# Editing a nanobody against heme oxygenase

The target is bacterial heme oxygenase (staphylobilin-producing).

Target sequence: MYLTINRFKVRPGQEAAFEEIWQNRESKLPDMDGFVEFHLFRGATTEEATIYLSHTLWRDKAAFDGWAKSQNFRGSHKGVRDHGTIYLGPPELEIYDSVQRISAKG

Starting nanobody, numbered sequentially rather than by an antibody scheme: QLQLVESGGGLVQAGGSLRLSCTASGSYFAIGWFRQGPGKEREFVAVIVLLLDELYYVDSVKGRFTISRDNAKNTLYLQMNSLKSEDTAVYYCAAKDLNDPQRWYWGKGTRVTVSS

Backbone model:
């Protein structure tokens, strides 16, 4: 398993606006080969930011690479998304290999 | 290998416009513009995160600056309109790739001076 995380720093008071944007976004992730699961997690709020994690689990690195490459071939004329005062800056990407997985009975 | 070459900086009167260009070679998942003004820390100006199909602007440039990318030319642009003296800075093109996703790779920078 291969985990990719985007760590967002959302301005205090903009949590509802952030959540609405991401919850209403049409996602193509369910159609991608090797996609396993996605969660958007809301973390602690500090004086500077509320931290959110987009937590995407992939079967392997190759599955993620295939999706990432598909994202990089978008045309230069794609619409500009400017979410104004929501973010302190661009998110940080974090990548992890799974070393243990335990699942509930199903 | 990720290589970034900026151009388009110069001297401009307040209220004027400039267009910066960055030729980017190599593979990346995020690319954008940062700036460092006199006596200030480097700050992000505008970033495209290709992986997320999202754009990010610092508050002070919203409505005045527009970031865009031409995939066919491997070129990133920053259109700067309604320039203010506070926009005087060295502007850097920067990008991230998946080999080291926390590291920005920087160009040499291009100077923009906005005269009153």
């Amino acid at each position: 398993m291969y985990l990719t995380i985007n760590r967002f720093k959302v301005r205090p008071g903009q949590e509802a606006a952030f959540e609405e944007i991401w919850q209403n976004r049409e996602s193509k992730l369910p159609d991608m080969d090797g996609f396993v699961e996605f969660h958007l997690f809301r973390g602690a709020t500090t004086e500077e930011a509320t931290i959110y994690l987009s937590h995407t689990l992939w079967r392997d690195k190759a599955a993620f690479d295939g999706w990432a490459k598909s994202q990089n071939f978008r045309g230069s004329h794609k619409g500009v998304r400017d979410h104004g005062t929501i973010y302190l800056g661009p998110p940080e990407l974090e990548i992890y290999d799974s070393v243990q997985r335990i699942s509930a009975k199903g | 290998q990720l290589q970034l070459v900026e151009s388009g900086g110069g001297l401009v009167q307040a209220g004027g416009s400039l267009r910066l260009s960055c030729t980017a070679s190599g593979s990346y998942f995020a690319i954008g513009w940062f700036r460092q003004g006199p006596g200030k820390e480097r700050e992000f100006v505008a970033v495209i995160v290709l992986l997320l199909d999202e754009l990010y602007y610092v508050d002070s440039v919203k409505g005045r600056f527009t970031i865009s990318r031409d995939n066919a030319k491997n070129t990133l642009y920053l259109q700067m309109n309604s320039l203010k003296s506070e926009d005087t800075a060295v502007y850097y093109c920067a990008a991230k790739d998946l080999n080291d996703p926390q590291r920005w790779y920087w160009g040499k920078g291009t100077r923009v001076t906005v005269s009153s």

All structures and outcomes here are computed predictions, untested by experiment.

## Candidate 1

Q: In the computational model, does p.Val49Ala tighten or loosen the complex?

A: Neither; the modelled complex is about as tight. Val49, in the binder's CDR2 loop, only grazes target Pro90 and Pro91, so there is probably little to lose when alanine makes no lasting contact. The edit is not kept.

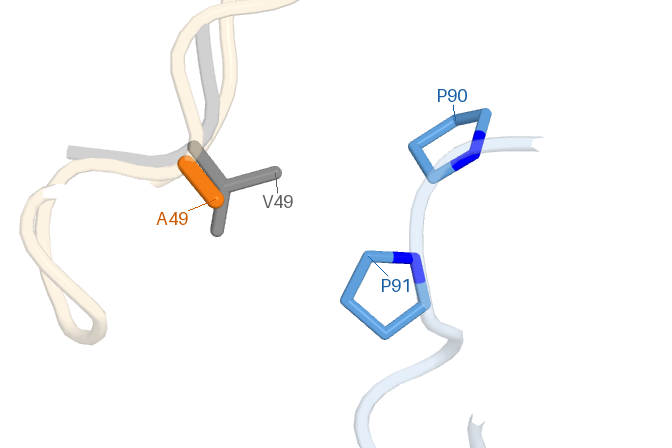
p.Val49Ala near target Pro90 and Pro91, with the old side chain gray, the new one orange and target residues blue. Each close-up shows one of several predicted models, with close polar atoms joined by dashes; a bond that most other predictions lack is treated as absent in the text.

## Candidate 2

Q: Would p.Glu54Met make the binder better?

A: Probably not; predicted binding looks unchanged. This CDR2 position trades salt bridges with target Arg25 and Arg81, and a hydrogen bond to His83, for packing against Tyr87. The charged contacts seem replaceable, but Glu54 stays.

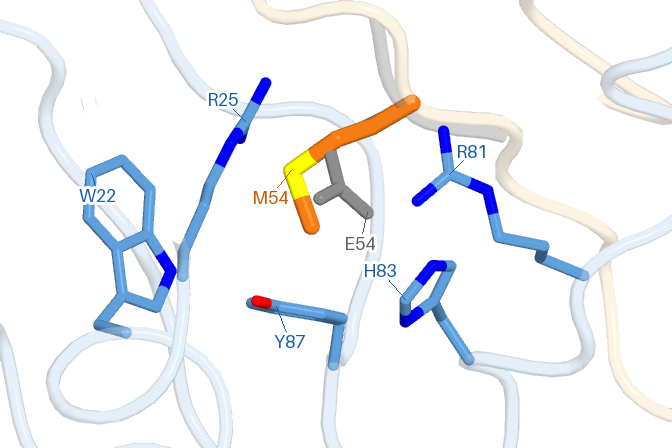
p.Glu54Met with target Trp22, Arg25, Arg81, His83 and Tyr87.

## Candidate 3

Q: Which label suits p.Leu98Thr: beneficial, detrimental or neutral?

A: Neutral, by prediction. Threonine in the binder's CDR3 loop rests on target Phe64, as leucine does. Elsewhere, binder Asp53 and Asn71 lose polar bonds to target Arg74 at no apparent cost. Leu98 stays.

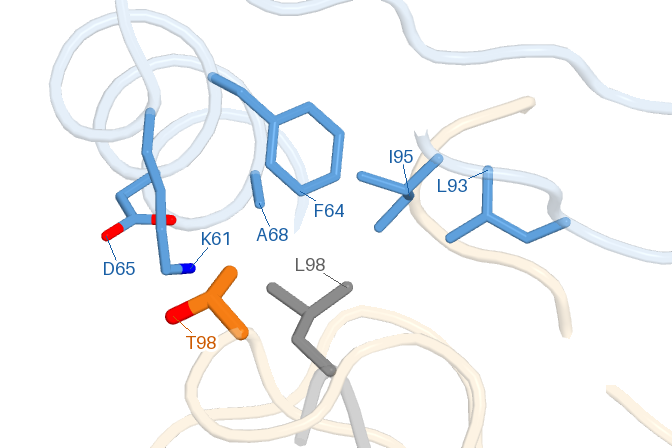
p.Leu98Thr with target residues including Phe64, Asp65 and Ala68.

## Candidate 4

Q: Which bin does p.Tyr56Phe belong in: stronger binder, weaker binder or no change?

A: No predicted change. At the edge of CDR2, either ring lies against target loop residues Tyr87, Gly89, Pro90 and Pro91, suggesting that the hydroxyl adds little. Tyr56 stays.

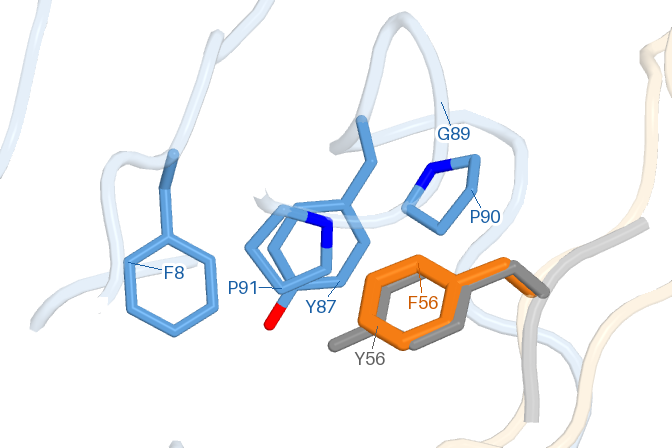
p.Tyr56Phe with target Phe8, Tyr87, Gly89, Pro90 and Pro91.

## Candidate 5

Q: Frankly, is p.Phe29Ile/p.Leu55Glu bad news for binding?

A: No, the prediction is neutral news. Isoleucine in CDR1 preserves the contact with target Leu93. In CDR2, position 55 leaves target Val80 to touch Gly79 and hydrogen-bond to His77. Binder Leu98 gains contacts while Leu51 loses some, so the changes may cancel. Neither edit is kept.

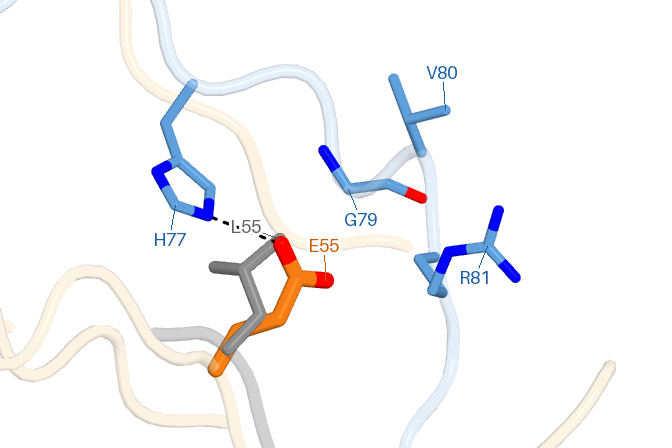
p.Leu55Glu with target His77, Gly79, Val80 and Arg81.

## Candidate 6

Q: Does p.Gln102Val favour binding or disfavour it?

A: Neither, the model suggests. Both side chains at this CDR3 position only skim the target around Leu93 and Glu94, which may explain the indifference. The starting nanobody remains the best design so far.

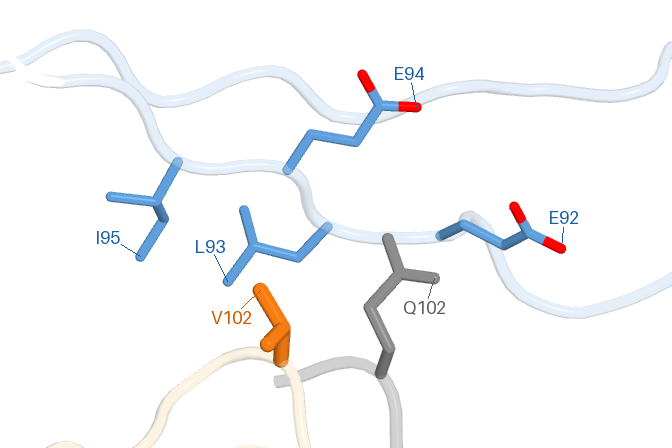
p.Gln102Val with target Glu92, Leu93, Glu94 and Ile95.

## Candidate 7

Q: Does p.Leu98Val/p.Pro101Val tighten or loosen the modelled complex?

A: It loosens the modelled complex. The shorter Val98 loses leucine's packing on target Phe64, while Val101 retains proline's contacts with target Leu93 and Ile95. Reduced reach or a more flexible CDR3 could be responsible, but the two cannot be separated here. Both edits are dropped.

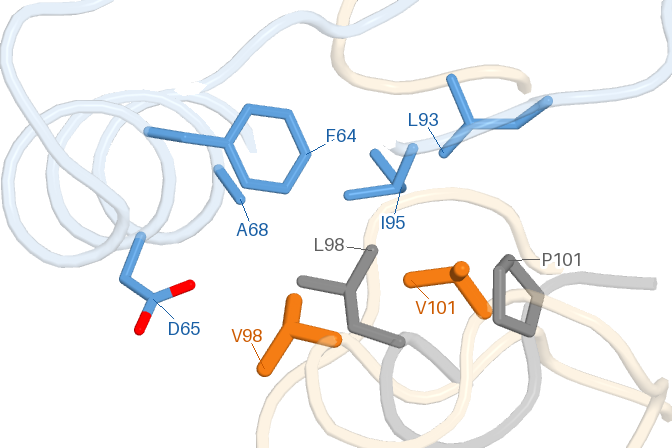
p.Leu98Val/p.Pro101Val with target Phe64, Asp65, Ala68, Leu93 and Ile95.

## Candidate 8

Q: Would p.Phe29Tyr/p.Leu52Gly make the binder better?

A: Probably not; predicted binding looks worse. Tyr29 still meets target Leu93, but glycine in CDR2 gives up leucine's packing on target Asn6, Phe8 and Trp22, along with a backbone hydrogen bond to Arg25. That vacated, largely aromatic patch is a plausible cause, though neither edit is tested alone. Neither is kept.

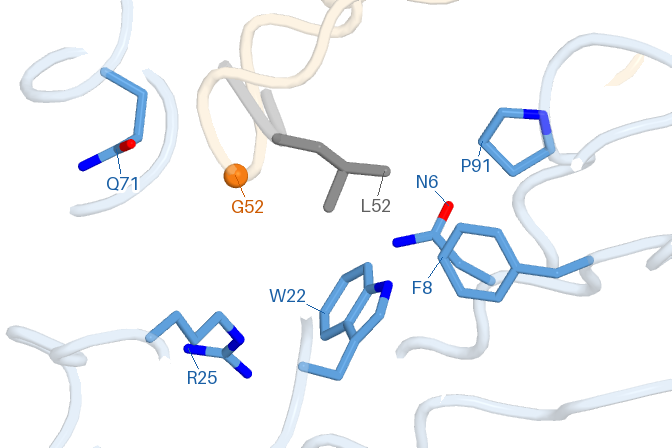
p.Leu52Gly with target residues including Asn6, Phe8, Trp22 and Arg25.

## Candidate 9

Q: Is p.Asp53Gly beneficial, detrimental or neutral?

A: Detrimental, by prediction. Asp53 in CDR2 lies against target Arg74 and forms a salt bridge with it; glycine holds no stable contact. Candidates 3 and 6 lose that bridge harmlessly, so lost packing or added flexibility is the likelier cause. Asp53 stays.

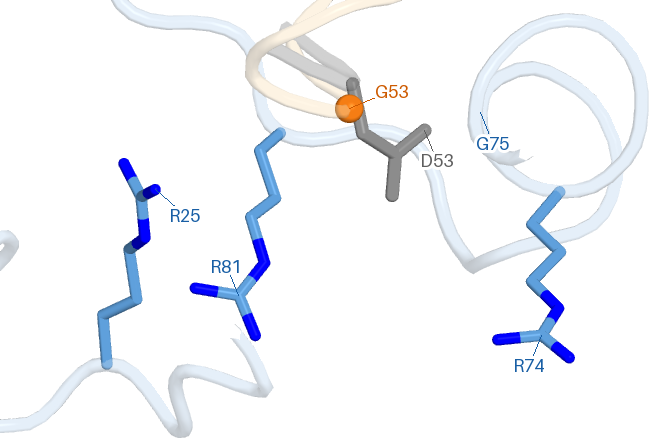
p.Asp53Gly with target Arg25, Arg74, Gly75 and Arg81.

## Candidate 10

Q: Where does p.Leu52Phe fall: stronger binder, weaker binder or no change?

A: Stronger binder, as computed. Phenylalanine keeps leucine's contacts with target Asn6, Phe8, Trp22 and Arg25 and adds Pro91. Nearby, binder Asp53 gains a backbone hydrogen bond with target Arg81, and binder Leu55 meets Arg81 and Asp82, although binder Leu51 loses some packing. The benefit may come from the loop resettling as much as from the ring. This becomes the best design so far.

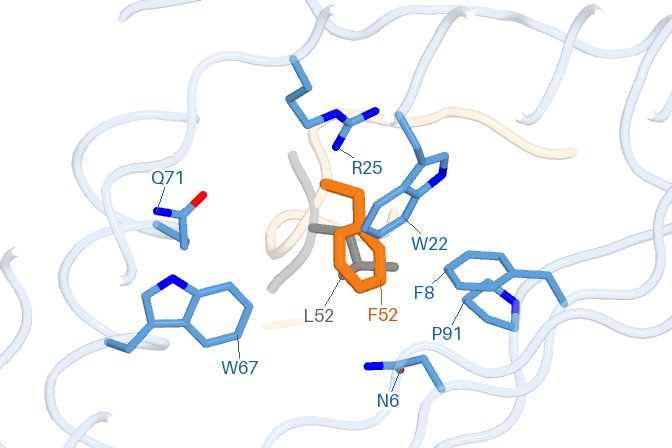
p.Leu52Phe with target residues including Asn6, Phe8, Trp22 and Pro91.

## Candidate 11

Q: Is p.Asp53Leu/p.Gln102Gly bad news for binding?

A: No, good news: predicted binding rises. Leu53 replaces the salt bridge to target Arg74 with packing, plausibly along arginine's hydrocarbon stem, and keeps the backbone bond with Arg81. Gly102 gives up glutamine's packing on target Glu94 and Ile95. Neither edit can take sole credit, and both are carried forward.

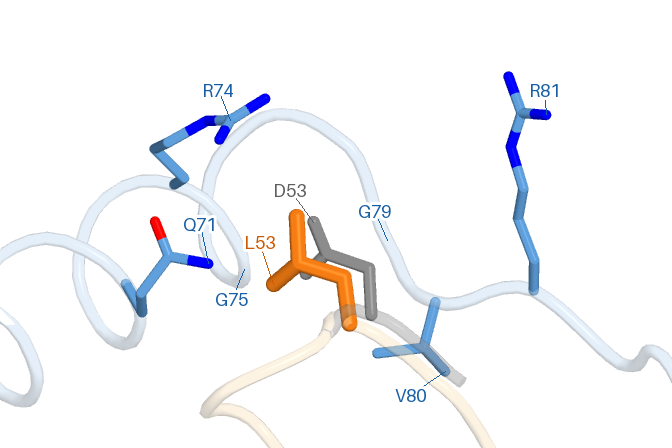
p.Asp53Leu with target residues including Arg74, Val80 and Arg81.

## Candidate 12

Q: Does p.Leu51Trp favour binding or disfavour it?

A: It disfavours predicted binding. Leu51 in CDR2 sits against target helix residues Phe64, Trp67 and Ala68. Tryptophan keeps these, adds packing on Gln71 and Leu93, and hydrogen-bonds to Asn72 instead of Gln71. Binder Leu50 loses its contact with Asn72, hinting that the large ring crowds its neighbours. Leu51 stays.

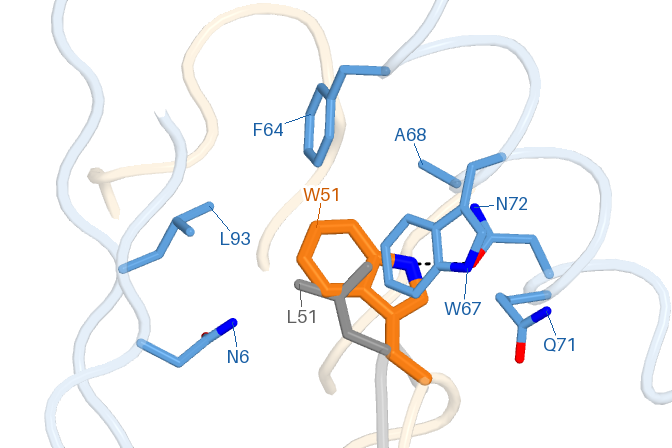
p.Leu51Trp with target residues including Phe64, Trp67, Ala68 and Asn72.

## Candidate 13

Q: In the model, does p.Leu53Gly/p.Leu55Ile tighten or loosen the complex?

A: It loosens the modelled complex greatly. Gly53 loses the packing on target Arg74, and Ile55 keeps target Val80 but loses Asp82. Both positions lose their backbone hydrogen bonds with target Arg81, suggesting that this stretch of CDR2 no longer lines up with the target loop. The result echoes candidate 9, though isoleucine may share the blame. Both edits are dropped.

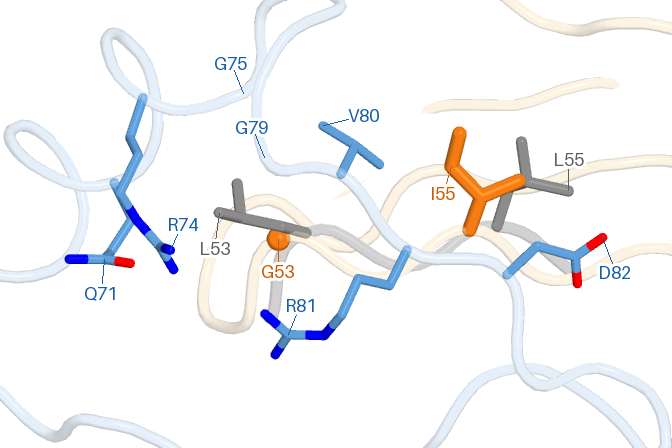
p.Leu53Gly/p.Leu55Ile with target residues including Arg74, Val80, Arg81 and Asp82.

## Candidate 14

Q: Would p.Tyr28Thr make the binder better?

A: Probably not; the prediction is about the same. This CDR1 position hydrogen-bonds to target Asn72 through its backbone, which threonine also does. Tyr28 stays.

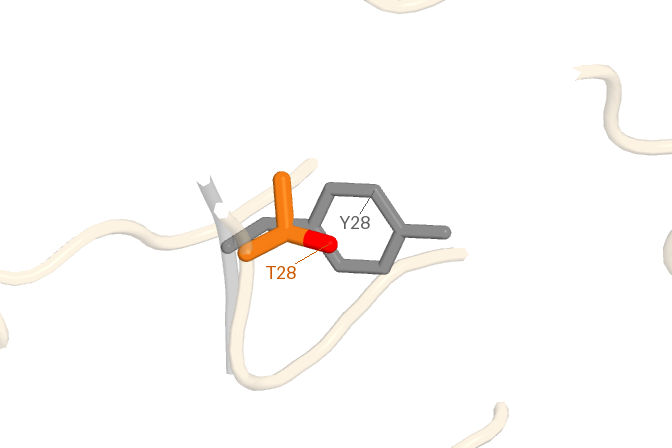
p.Tyr28Thr, with no target residue near enough to be drawn.

## Candidate 15

Q: Which label fits p.Val49Tyr/p.Glu54Gln: beneficial, detrimental or neutral?

A: Neutral, in the model. Tyr49 reaches further than valine, packing on target Asn6 and Pro91 and hydrogen-bonding to Asn6. Gln54 loses glutamate's hold on target Arg81 and His83, and binder Phe52 slips off Pro91. Gains and losses may balance, and neither edit is kept.

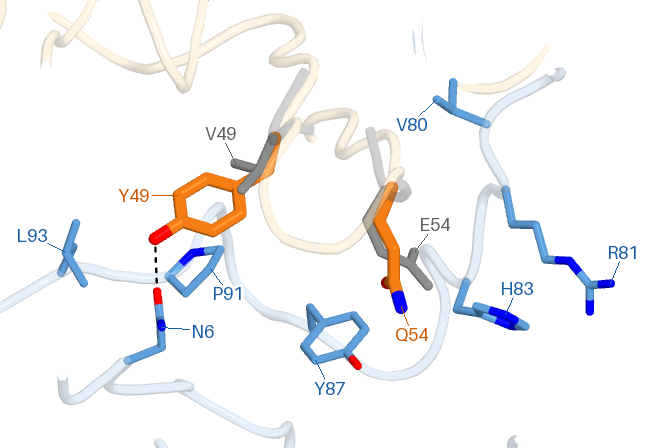
p.Val49Tyr/p.Glu54Gln with target residues including Asn6, Arg81, His83 and Pro91.

## Candidate 16

Q: Which bin takes p.Phe52Val: stronger binder, weaker binder or no change?

A: Stronger binder, by prediction. Valine keeps only target Phe8, giving up Asn6, Trp22 and Pro91. Its binder neighbours gain, however: Leu50 reaches target Gly75, Leu53 reaches Gln71, and Leu51 exchanges Trp67 for Leu93. Since both a larger and then a smaller residue help here, the fit of the whole loop probably matters more than size. This becomes the best design so far.

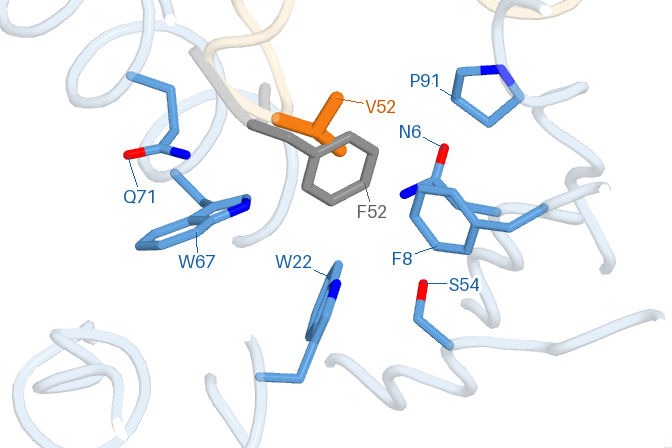
p.Phe52Val with target residues including Asn6, Phe8, Trp22 and Pro91.

## Candidate 17

Q: Honestly, is p.Leu55Lys bad news for binding?

A: No, the computed news is neutral. Lysine preserves the packing on target Val80 and Asp82 and the backbone bond with Arg81, its long stem probably standing in for leucine. Leu55 stays.

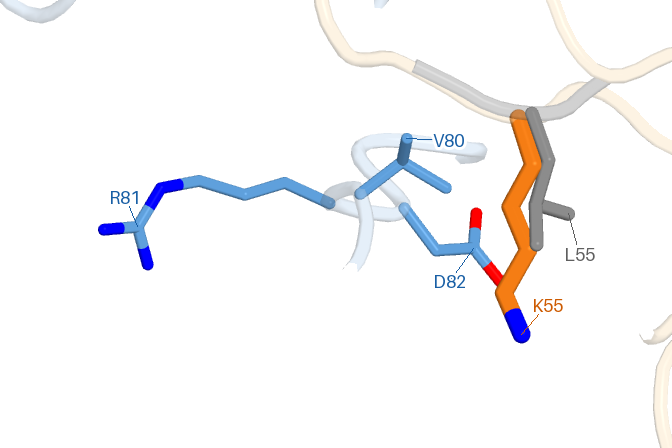
p.Leu55Lys with target Val80, Arg81 and Asp82.

## Candidate 18

Q: Does p.Tyr28Leu favour binding or disfavour it?

A: It strongly disfavours predicted binding. The backbone bond to target Asn72 survives, as it does with threonine. In CDR3, Leu98 loses its hydrogen bond to target Lys61 and Pro101 leaves target Phe64, while other contacts form elsewhere. These shifts do not clearly explain so large a drop. Tyr28 stays.

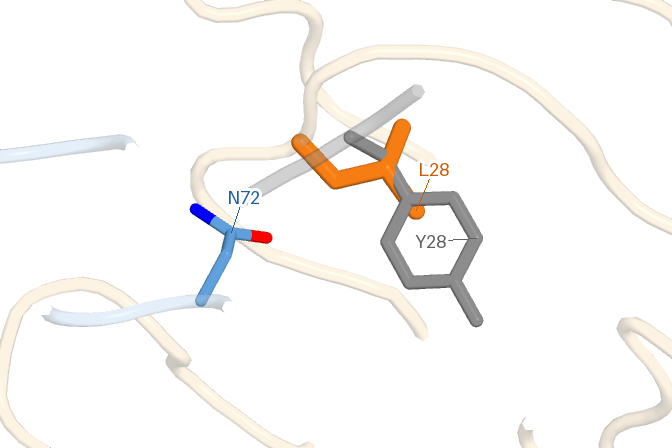
p.Tyr28Leu with target Asn72.

## Candidate 19

Q: Does p.Leu51His tighten or loosen the computed complex?

A: It loosens the computed complex greatly. Histidine touches target Trp67 and hydrogen-bonds to Asn6, but forfeits leucine's packing on Phe64, Ala68 and Leu93 and its backbone bond to Gln71. A polar ring appears poorly suited to this hydrophobic patch. The edit is dropped.

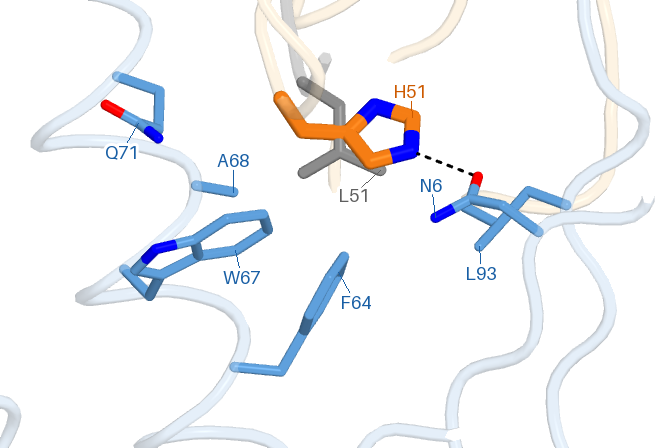
p.Leu51His with target Asn6, Phe64, Trp67, Ala68, Gln71 and Leu93.

## What the predictions favour

The best design overall is candidate 16, which carries p.Leu52Val/p.Asp53Leu/p.Gln102Gly and is predicted to bind far better than the starting nanobody.

Final sequence: QLQLVESGGGLVQAGGSLRLSCTASGSYFAIGWFRQGPGKEREFVAVIVLLVLELYYVDSVKGRFTISRDNAKNTLYLQMNSLKSEDTAVYYCAAKDLNDPGRWYWGKGTRVTVSS

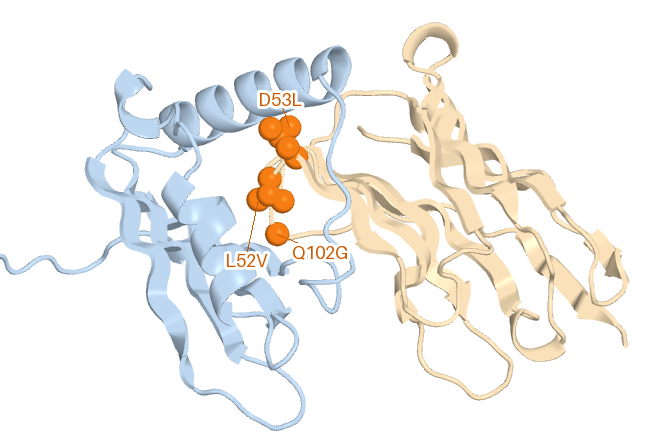
The final complex, with the target pale blue, the binder pale orange and side chains that differ from the start as orange spheres.

The predictions favour a largely hydrophobic CDR2 at the centre of the interface. Binder position 51 does best with leucine against target Phe64, Ala68 and Leu93. Position 52 suits a hydrophobic side chain on target Phe8, with valine in the best design. Position 53 suits leucine against target Gln71 and Arg74, although that edit is only tested together with Gly102.

Binder positions 53 and 55 also pair their backbones with target Arg81, an arrangement that accepts leucine or lysine at 55. Around this core, the models place an aromatic ring at binder position 56 on the target loop from Tyr87 to Pro91, binder Leu98 on the helix bearing Asp65 and Ala68, and binder Pro101 on Phe64 and Ile95. Binder positions 49 and 54 tolerate varied chemistry.

The predictions argue against tryptophan or histidine at binder position 51, glycine at 53 and leucine at 28. Glycine at 52 and valines at 98 and 101 also look unfavourable, though that evidence comes from paired edits. Overall, the models seem to reward side chains that let the whole loop fit the target more than extra contacts at any single residue.